# Nanobody substitutions against an aspartyl/asparaginyl beta-hydroxylase domain

The target was an aspartyl/asparaginyl beta-hydroxylase domain-containing protein from Alphaproteobacteria, possibly a single domain of it. Its site combined a largely hydrophobic helical surface with neighbouring strands.

Target sequence: DPRTHYSTPIWMIWQQMLRPLMDGITAQYGYASCEYSKIMLARLSAGAVIDRHIDGAGSNLVTHKVHVPLQTNPGAVFYIDDEERHLEVGRAYEVNNIAPHGVQNTGDEDRIHLIFEFFDAAQ

Starting nanobody: DVQLVESGGGSVQAGGSLRLSCAASGKTFRIYIAGWFRQAPGKEREGVAAGIFSTGSTYYADSVKGRFTVSLDNAENTVYLQMNSLKPEDTALYYCAALAVDYDSDVGQVALDYWGQGTQVTVSS

Structure prediction before any mutation:
């Protein structure tokens, strides 16, 4: 249940400071009561591969997952279903992590993404 | 393994300036997102300033906008808080915090963070 995540003390503190940035990204969805359930920084090390998989069902079925690249390189590639995508700094991307997907970084620098989840709390 | 260490606190007259520093000790990790929090006696901890430094996005509490500036020195992996035009109500214990980087994950778990022990700022009339 995504509502459970937003009640932790650490998350509550960070959400207050980062909310204006996240709201700027999520405004396009038009939700009346947009709430955020998680935030993290995810590293994919140079040369690393995360094999094709499907994430667990849990709260992932009711939340949107957004990637905001902070540091990347051309060798950092997402595979979702049959598509390859390189996600660029300066944009935010909703990623469908309940479809089969994988990721690799064939470059020589780490890839760092800010990842957050959000949902329409009015539902 | 990573600890954040604040420095630069102290006592200053109203209208003065201080610069707080926050550096990782031990084995280095790179700072991407960090912020400053403060807590005055008898009050709740509040967010003061934060940055997503690779994108240049910043946040400031209304009470400090125009007076405080958060920045990162990438070479020193050190976050700064420049505090100008200080007021007695800025008196507090200031904490630095940074979000931890989760390894080998393309999906998020519960967020983790690192916190410093705090540095005292006292502003006298």
């Amino acid at each position: 249940d995504p509502r459970t995540h937003y009640s932790t003390p650490i998350w509550m503190i960070w959400q207050q400071m980062l909310r204006p940035l996240m709201d700027g990204i999520t405004a396009q969805y038009g939700y009346a009561s947009c709430e955020y359930s998680k935030i993290m920084l995810a590293r994919l090390s140079a040369g690393a591969v995360i094999d094709r998989h499907i994430d667990g069902a849990g709260s992932n079925l009711v939340t949107h997952k957004v990637h905001v690249p902070l540091q990347t390189n051309p060798g950092a590639v997402f595979y979702i279903d049959d598509e390859e995508r390189h996600l660029e700094v300066g944009r935010a991307y909703e990623v469908n992590n309940i479809a089969p997907h994988g990721v690799q970084n064939t470059g020589d620098e780490d890839r760092i993404h800010l990842i957050f989840e959000f949902f329409d709390a009015a539902q | 393994d990573v600890q954040l260490v604040e420095s630069g606190g102290g006592s200053v007259q109203a209208g003065g300036s201080l610069r707080l520093s926050c550096a990782a000790s031990g084995k280095t990790f790179r700072i991407y997102i960090a912020g400053w929090f403060r807590q005055a006696p008898g009050k709740e901890r509040e967010g003061v300033a934060a940055g997503i430094f690779s994108t240049g996005s910043t946040y400031y509490a209304d009470s400090v906008k125009g007076r405080f500036t958060v920045s990162l020195d990438n070479a020193e992996n050190t976050v700064y808080l420049q505090m100008n035009s200080l007021k007695p109500e800025d008196t507090a214990l200031y904490y630095c915090a940074a979000l931890a980087v989760d390894y080998d994950s393309d999906v998020g778990q519960v967020a983790l963070d690192y916190w410093g022990q705090g540095t005292q700022v006292t502003v006298s009339s």

Numbering ran sequentially along each chain, not by an antibody scheme. Every structure was modelled, and every binding outcome was predicted from it, not measured.

## Trial 1: Y32V, Y103L

Y32 in CDR1 lay against target L70, Q71 and I112, hydrogen-bonding to Q71, while Y103 in CDR3 grazed target R43. The substitutions were expected to help and became the running best. In a shifted pose, V32 met target L41 and I112, and L103 rested on target R43. Smaller aliphatic side chains may have fitted these strands more closely.

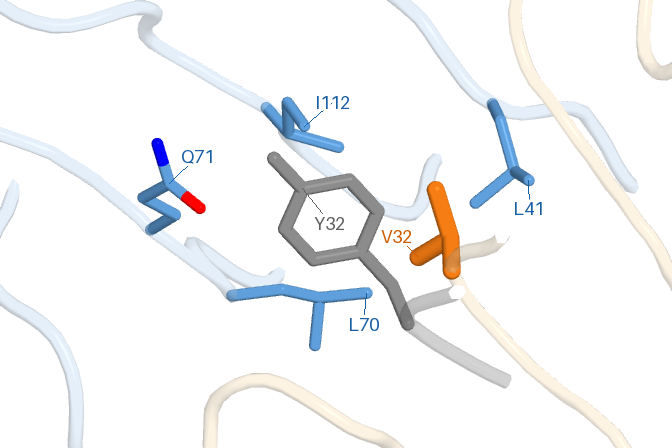
Y32V beside target L41, L70, Q71 and I112, with the old side chain gray, the new orange and the target blue. Here and below, any dashes link polar atoms that lie close in one sampled model; the description keeps to bonds found in a majority of the models.

## Trial 2: R30L, V32F, Y59M

R30 formed a salt bridge with target D110, V32 touched target L41 and I112, and Y59 in CDR2 covered target M17, P20 and L21. The variant was a poorer predicted binder and was dropped. F32 added target L70 and M59 stayed on the helix, but L30 had no lasting partner. Losing the salt bridge may have outweighed the extra packing.

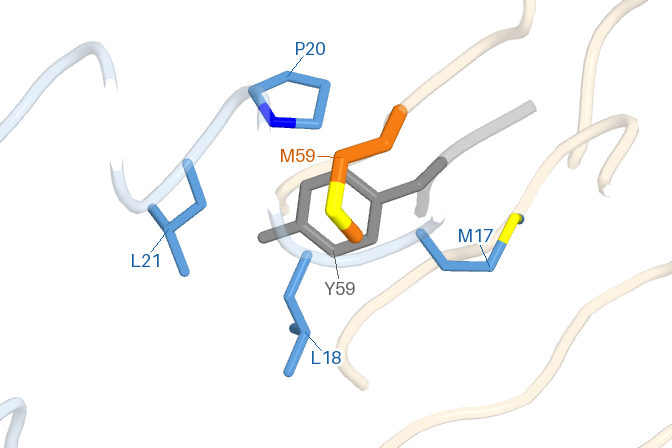
Y59M beside target M17, L18, P20 and L21.

## Trial 3: A50V, D106E, L112A

A50 in CDR2 touched target M17. In CDR3, D106 hydrogen-bonded to target S45 and touched A48, while L112 had no stable contact. The combination was predicted to be advantageous and was carried forward. V50 added target W14, E106 kept the backbone bonds, and A112 brushed target I10. Binder D113 also gained packing and a hydrogen bond with W14, suggesting that enclosing this tryptophan mattered.

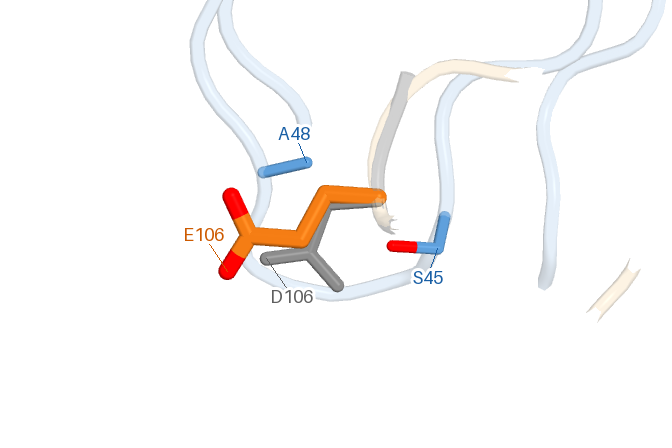
D106E beside target S45 and A48.

## Trial 4: V32Y, L99I

V32 contacted target L41 and I112, and L99 in CDR3 contacted target W11 and W14. The pair was expected to hurt and was discarded. Both replacements kept those partners, and I99 added target L41. However, binder I33 lost target L18 and framework F37 lost target M17, so the new shapes may have disturbed nearby packing.

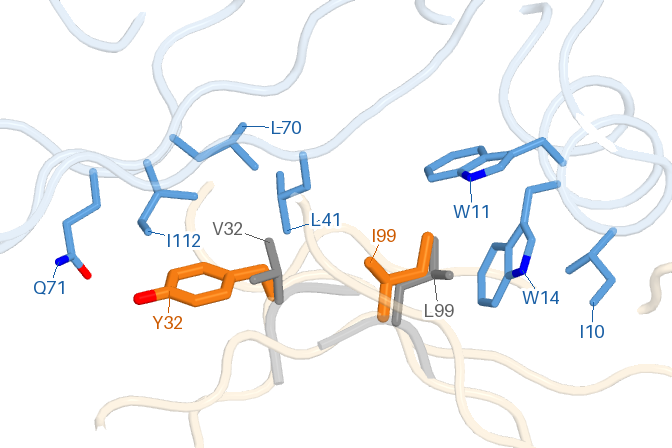
L99I and V32Y near target W11, W14, L41 and I112.

## Trial 5: I33L, Y59N, G108H

I33 in CDR1 sat on target W14 and L18, Y59 covered target L18, P20 and L21, and G108 in CDR3 paired with the backbone of target R43. Predicted to be very damaging, the set was dropped. L33 exchanged target L18 for L41, N59 bonded to the backbone of target M17, and H108 moved to target I50. Binder V107 and Q109 took over the strand pairing, a slip in register that plausibly contributed.

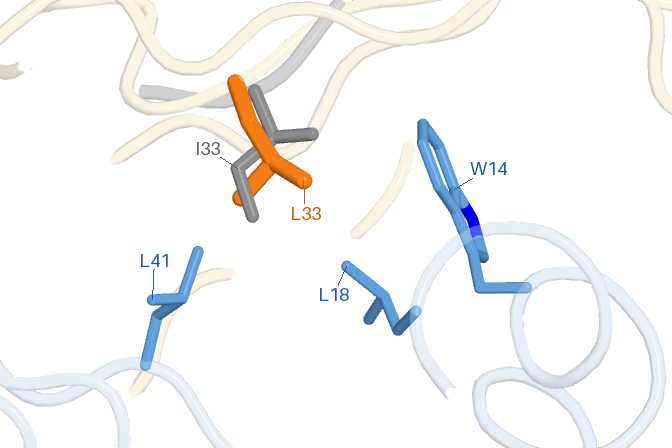
I33L beside target W14, L18 and L41.

## Trial 6: V32Y, V50A, L103Y, E106D

V32 touched target L41 and I112, V50 target W14 and M17, L103 target R43, and E106 target S45 and A48. Restoring the four starting residues gave a poorer predicted binder, which was set aside. The pose moved, A50 lost W14, and Y103 only skimmed R43. D106 bonded to target H53 and H101 but approached target D55, probably adding repulsion.

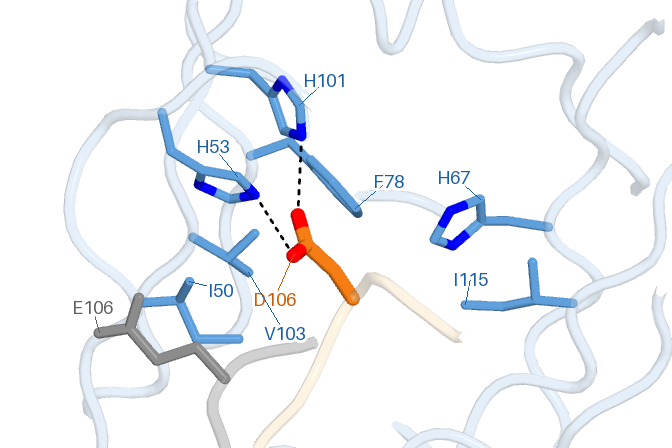
E106D near target I50, H53, H101 and V103, with the old binder laid onto the new pose.

## Trial 7: S105R, E106D, D113L

In CDR3, S105 bonded to target R43, E106 engaged target S45 and A48, and D113 met target I10 and W14. These substitutions were predicted to be damaging and were not kept. R105 and D106 retained bonds to the same partners, but L113 lost contact. Leucine cannot accept a hydrogen bond from tryptophan, which likely contributed.

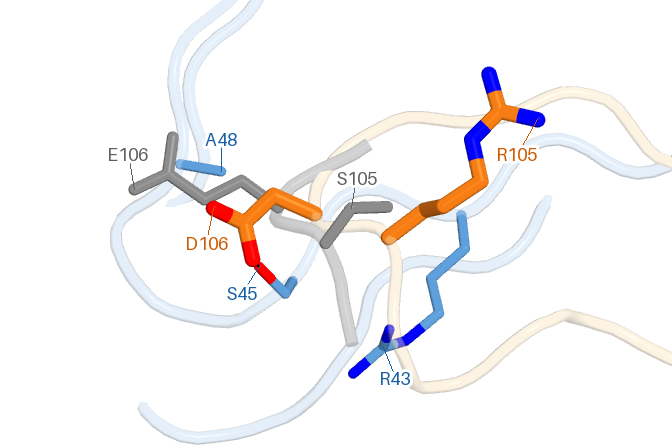
E106D and S105R near target R43, S45 and A48.

## Trial 8: T55Y, Y59V, L99D, E106F

T55 in CDR2 touched target L70, Y59 and L99 covered the target's helical surface, and E106 bonded to target S45. The result, a far poorer predicted binder, was discarded. In an altered pose, Y55 added target V68 and G90, and V59 met target M17 and P20. D99 left the tryptophans and F106 left S45. A carboxylate probably suited the hydrophobic surroundings of position 99 badly.

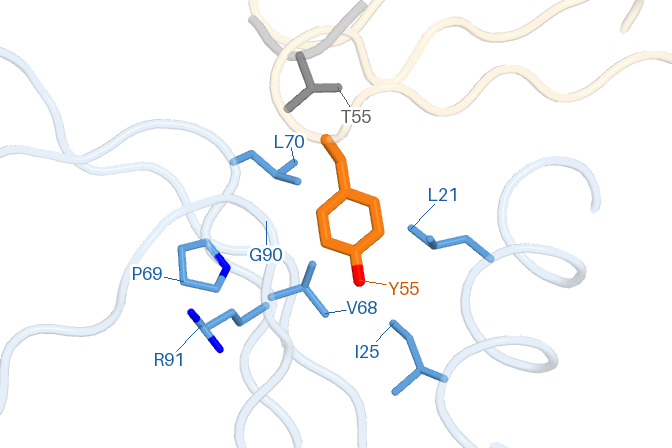
T55Y near target V68, L70 and G90.

## Trial 9: I52V, A97Y, L99Y, D102W

I52 in CDR2 touched target L70. In CDR3, A97 and L99 adjoined target W14, and D102 bonded to target R43. The set was expected to hurt greatly and was dropped. The model could not place this variant reliably, so crowding by three large rings remained a conjecture.

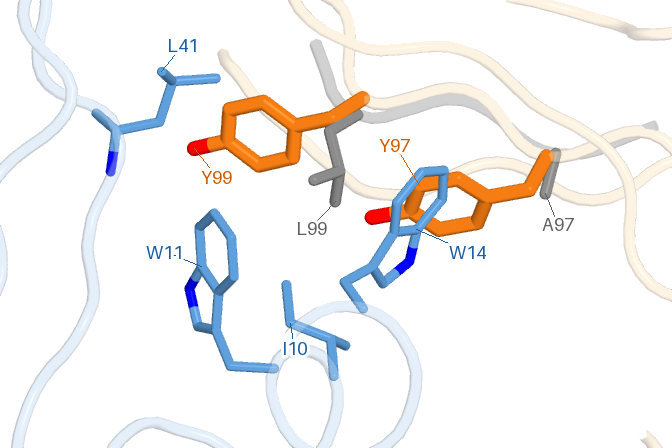
L99Y and A97Y near target W11, W14 and L41, with the variant laid onto the earlier pose.

## Trial 10: Y59S, L103V, D104S

Y59 covered target L18, P20 and L21, L103 leaned on target R43, and D104 had no regular partner. The substitutions were predicted to be tolerated, with little change, and the running best stood. S59 bonded to the backbone of target M17, V103 kept R43, and S104 stayed free. N59 had made the same contact in trial 5, which pointed to I33L or G108H as the likelier problem there.

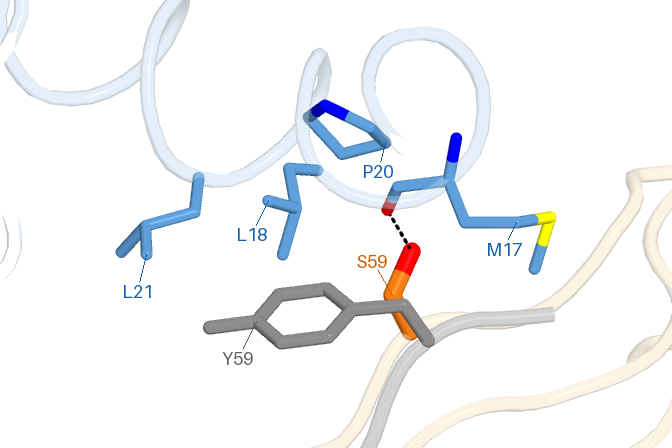
Y59S beside target M17, L18, P20 and L21.

## Trial 11: L99F, D113N

L99 lay against target W11 and W14, while D113 touched target I10 and bonded to W14. This pair made a poorer predicted binder and was not retained. F99 traded target W11 for L41, and N113 lost the hydrogen bond. Either change could have loosened the fit around the tryptophans.

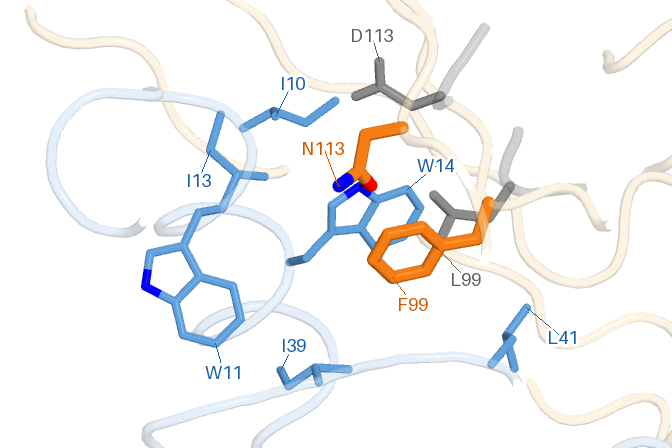
L99F and D113N near target I10, W11, W14 and L41.

## Trial 12: I33N, G108S

I33 contacted target W14 and L18, and G108 paired with the backbone of target R43. The variant was discarded, its substitutions predicted to be severely damaging. No dependable pose emerged, although burying a polar amide among hydrophobic residues was a plausible cost.

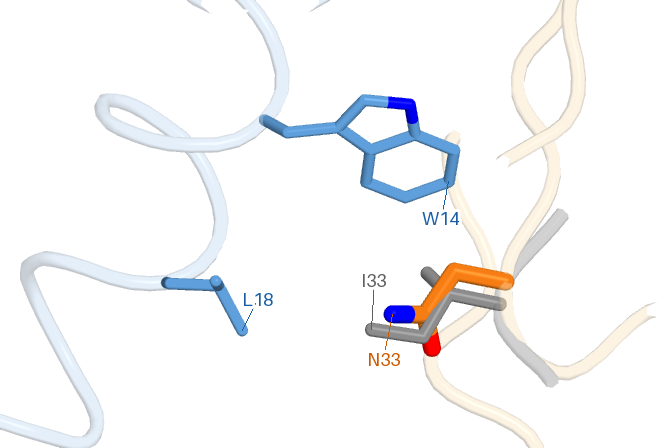
I33N beside target W14 and L18.

## Trial 13: S54F, A97V, L99Q

S54 in CDR2 bonded to the backbone of target L70, while A97 and L99 adjoined target W14. These changes were expected to hurt badly and were dropped. The pose was too uncertain to show why. Removing the hydroxyl, crowding W14 or making position 99 polar could each have mattered.

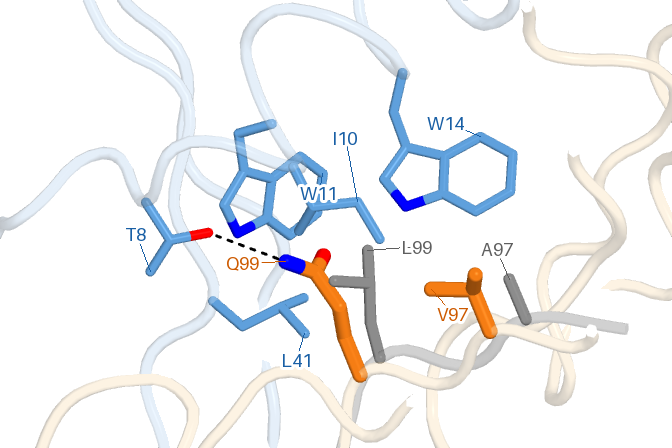
L99Q and A97V near target W11, W14 and L41.

## Trial 14: L99A, E106D, G108Y, A112F

L99 touched target W11 and W14, E106 and G108 bonded to target S45 and R43 respectively, and A112 grazed target I10. Predicted to be damaging, the combination was set aside. D106 and Y108 preserved the backbone pairing, and F112 reached a patch including target W14, L18 and M40. However, A99 lost both tryptophans and binder D113 lost its hydrogen bond, apparently outweighing that gain.

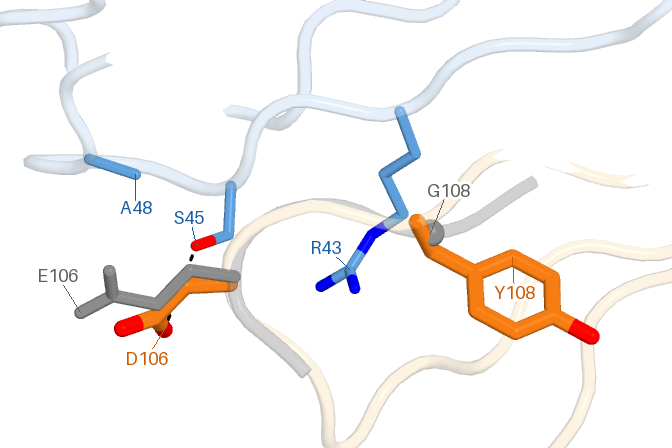
E106D and G108Y near target R43, S45 and A48.

## Trial 15: V32M, L103F, S105E, D113N

V32 met target L41 and I112, L103 and S105 engaged target R43, and D113 met target I10 and W14. A poorer predicted binder resulted and was dropped. M32 added target L70, and E105 and N113 kept their hydrogen bonds. F103 only brushed R43, and binder I33, T55 and E106 each lost packing, perhaps explaining the decline.

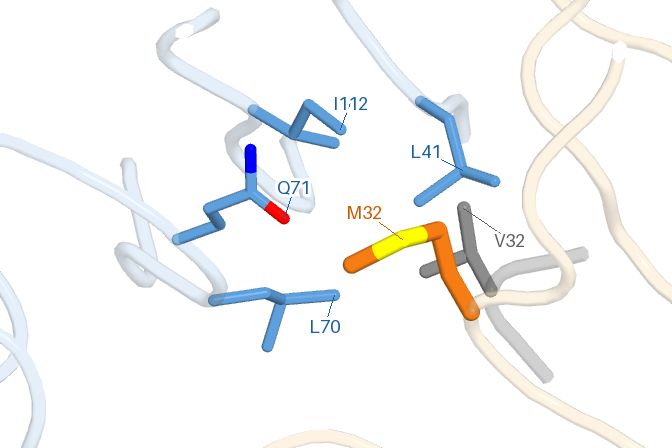
V32M beside target L41, L70, Q71 and I112.

## Trial 16: D102A, S105G, G108T, Q109E

D102, S105 and G108 all made backbone hydrogen bonds with target R43, while Q109 skimmed target M40 and L41. The set was expected to help and became the running best. Those bonds survived, T108 added another to R43, and E109 remained peripheral. The threonine hydroxyl was a plausible contributor, though no variant isolated it.

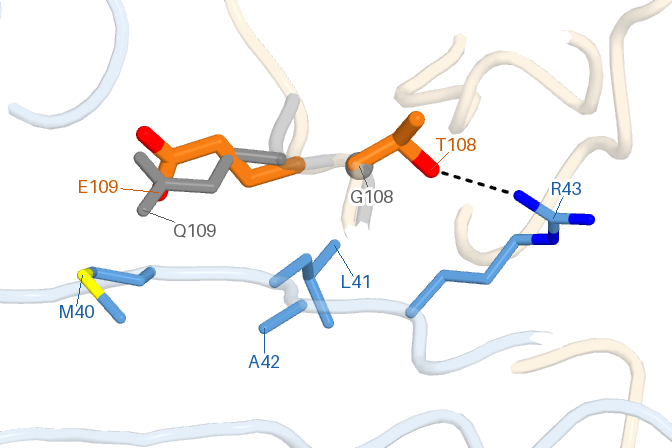
G108T and Q109E near target M40, L41, A42 and R43.

## Trial 17: T55A, A102I

T55 rested on target L70, and the backbone of A102 bonded to target R43. The pair was predicted to be highly damaging and was discarded. Both replacements made only glancing contact. Alanine was probably too short to cover L70, and branched isoleucine may have distorted CDR3.

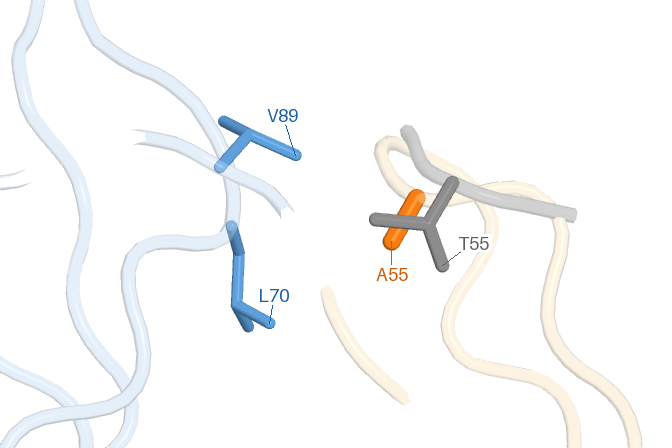
T55A beside target L70 and V89.

## Trial 18: Y59R, L103V, T108H, A112E

Y59 covered target L18, P20 and L21, L103 and T108 bonded to target R43, and A112 grazed target I10. This was a much poorer predicted binder and was not kept. R59 retained only L21, E112 stayed marginal, and neither V103 nor H108 bonded to R43. Weakening helix and strand contacts together likely accounted for the drop.

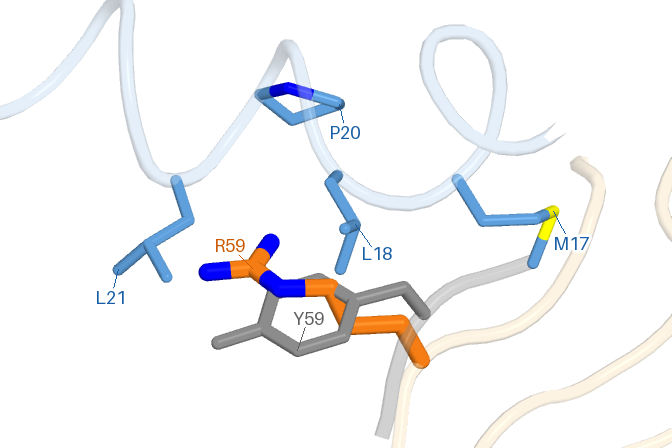
Y59R beside target M17, L18, P20 and L21.

## Combined substitutions: Y32V, A50V, D102A, Y103L, S105G, D106E, G108T, Q109E, L112A

The overall best combined trials 1, 3 and 16. It was a far better predicted binder than the start, with a confidently modelled interface.

Final nanobody: DVQLVESGGGSVQAGGSLRLSCAASGKTFRIVIAGWFRQAPGKEREGVAVGIFSTGSTYYADSVKGRFTVSLDNAENTVYLQMNSLKPEDTALYYCAALAVALDGEVTEVAADYWGQGTQVTVSS

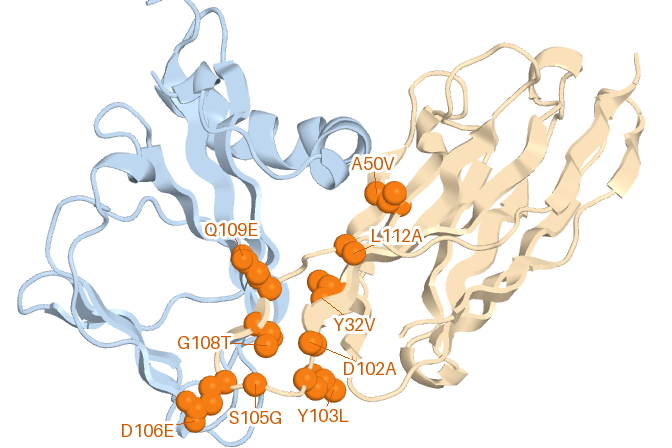
The final complex, with the target pale blue, the binder pale orange and substituted side chains as orange spheres.

## What the predictions favored

The predictions favored compact hydrophobic side chains around target W14: binder I33, V50, A97 and L99, supported by framework F37 and a hydrogen bond from D113. They also favored V32 against target L41 and I112, I52, S54 and T55 around target L70, and positive R30 opposite target D110. CDR3 fared best with backbone bonds along target L41, R43 and S45, plus aliphatic L103 and hydroxyl-bearing T108 at R43. Binder position 59 accepted tyrosine or serine.

Because substitutions came in groups, individual effects remained inferences. The predictions argued against replacing binder I33 or L99, enlarging positions 32, 97 or 102, trimming T55, or giving up hydrogen bonds to target W14 and R43.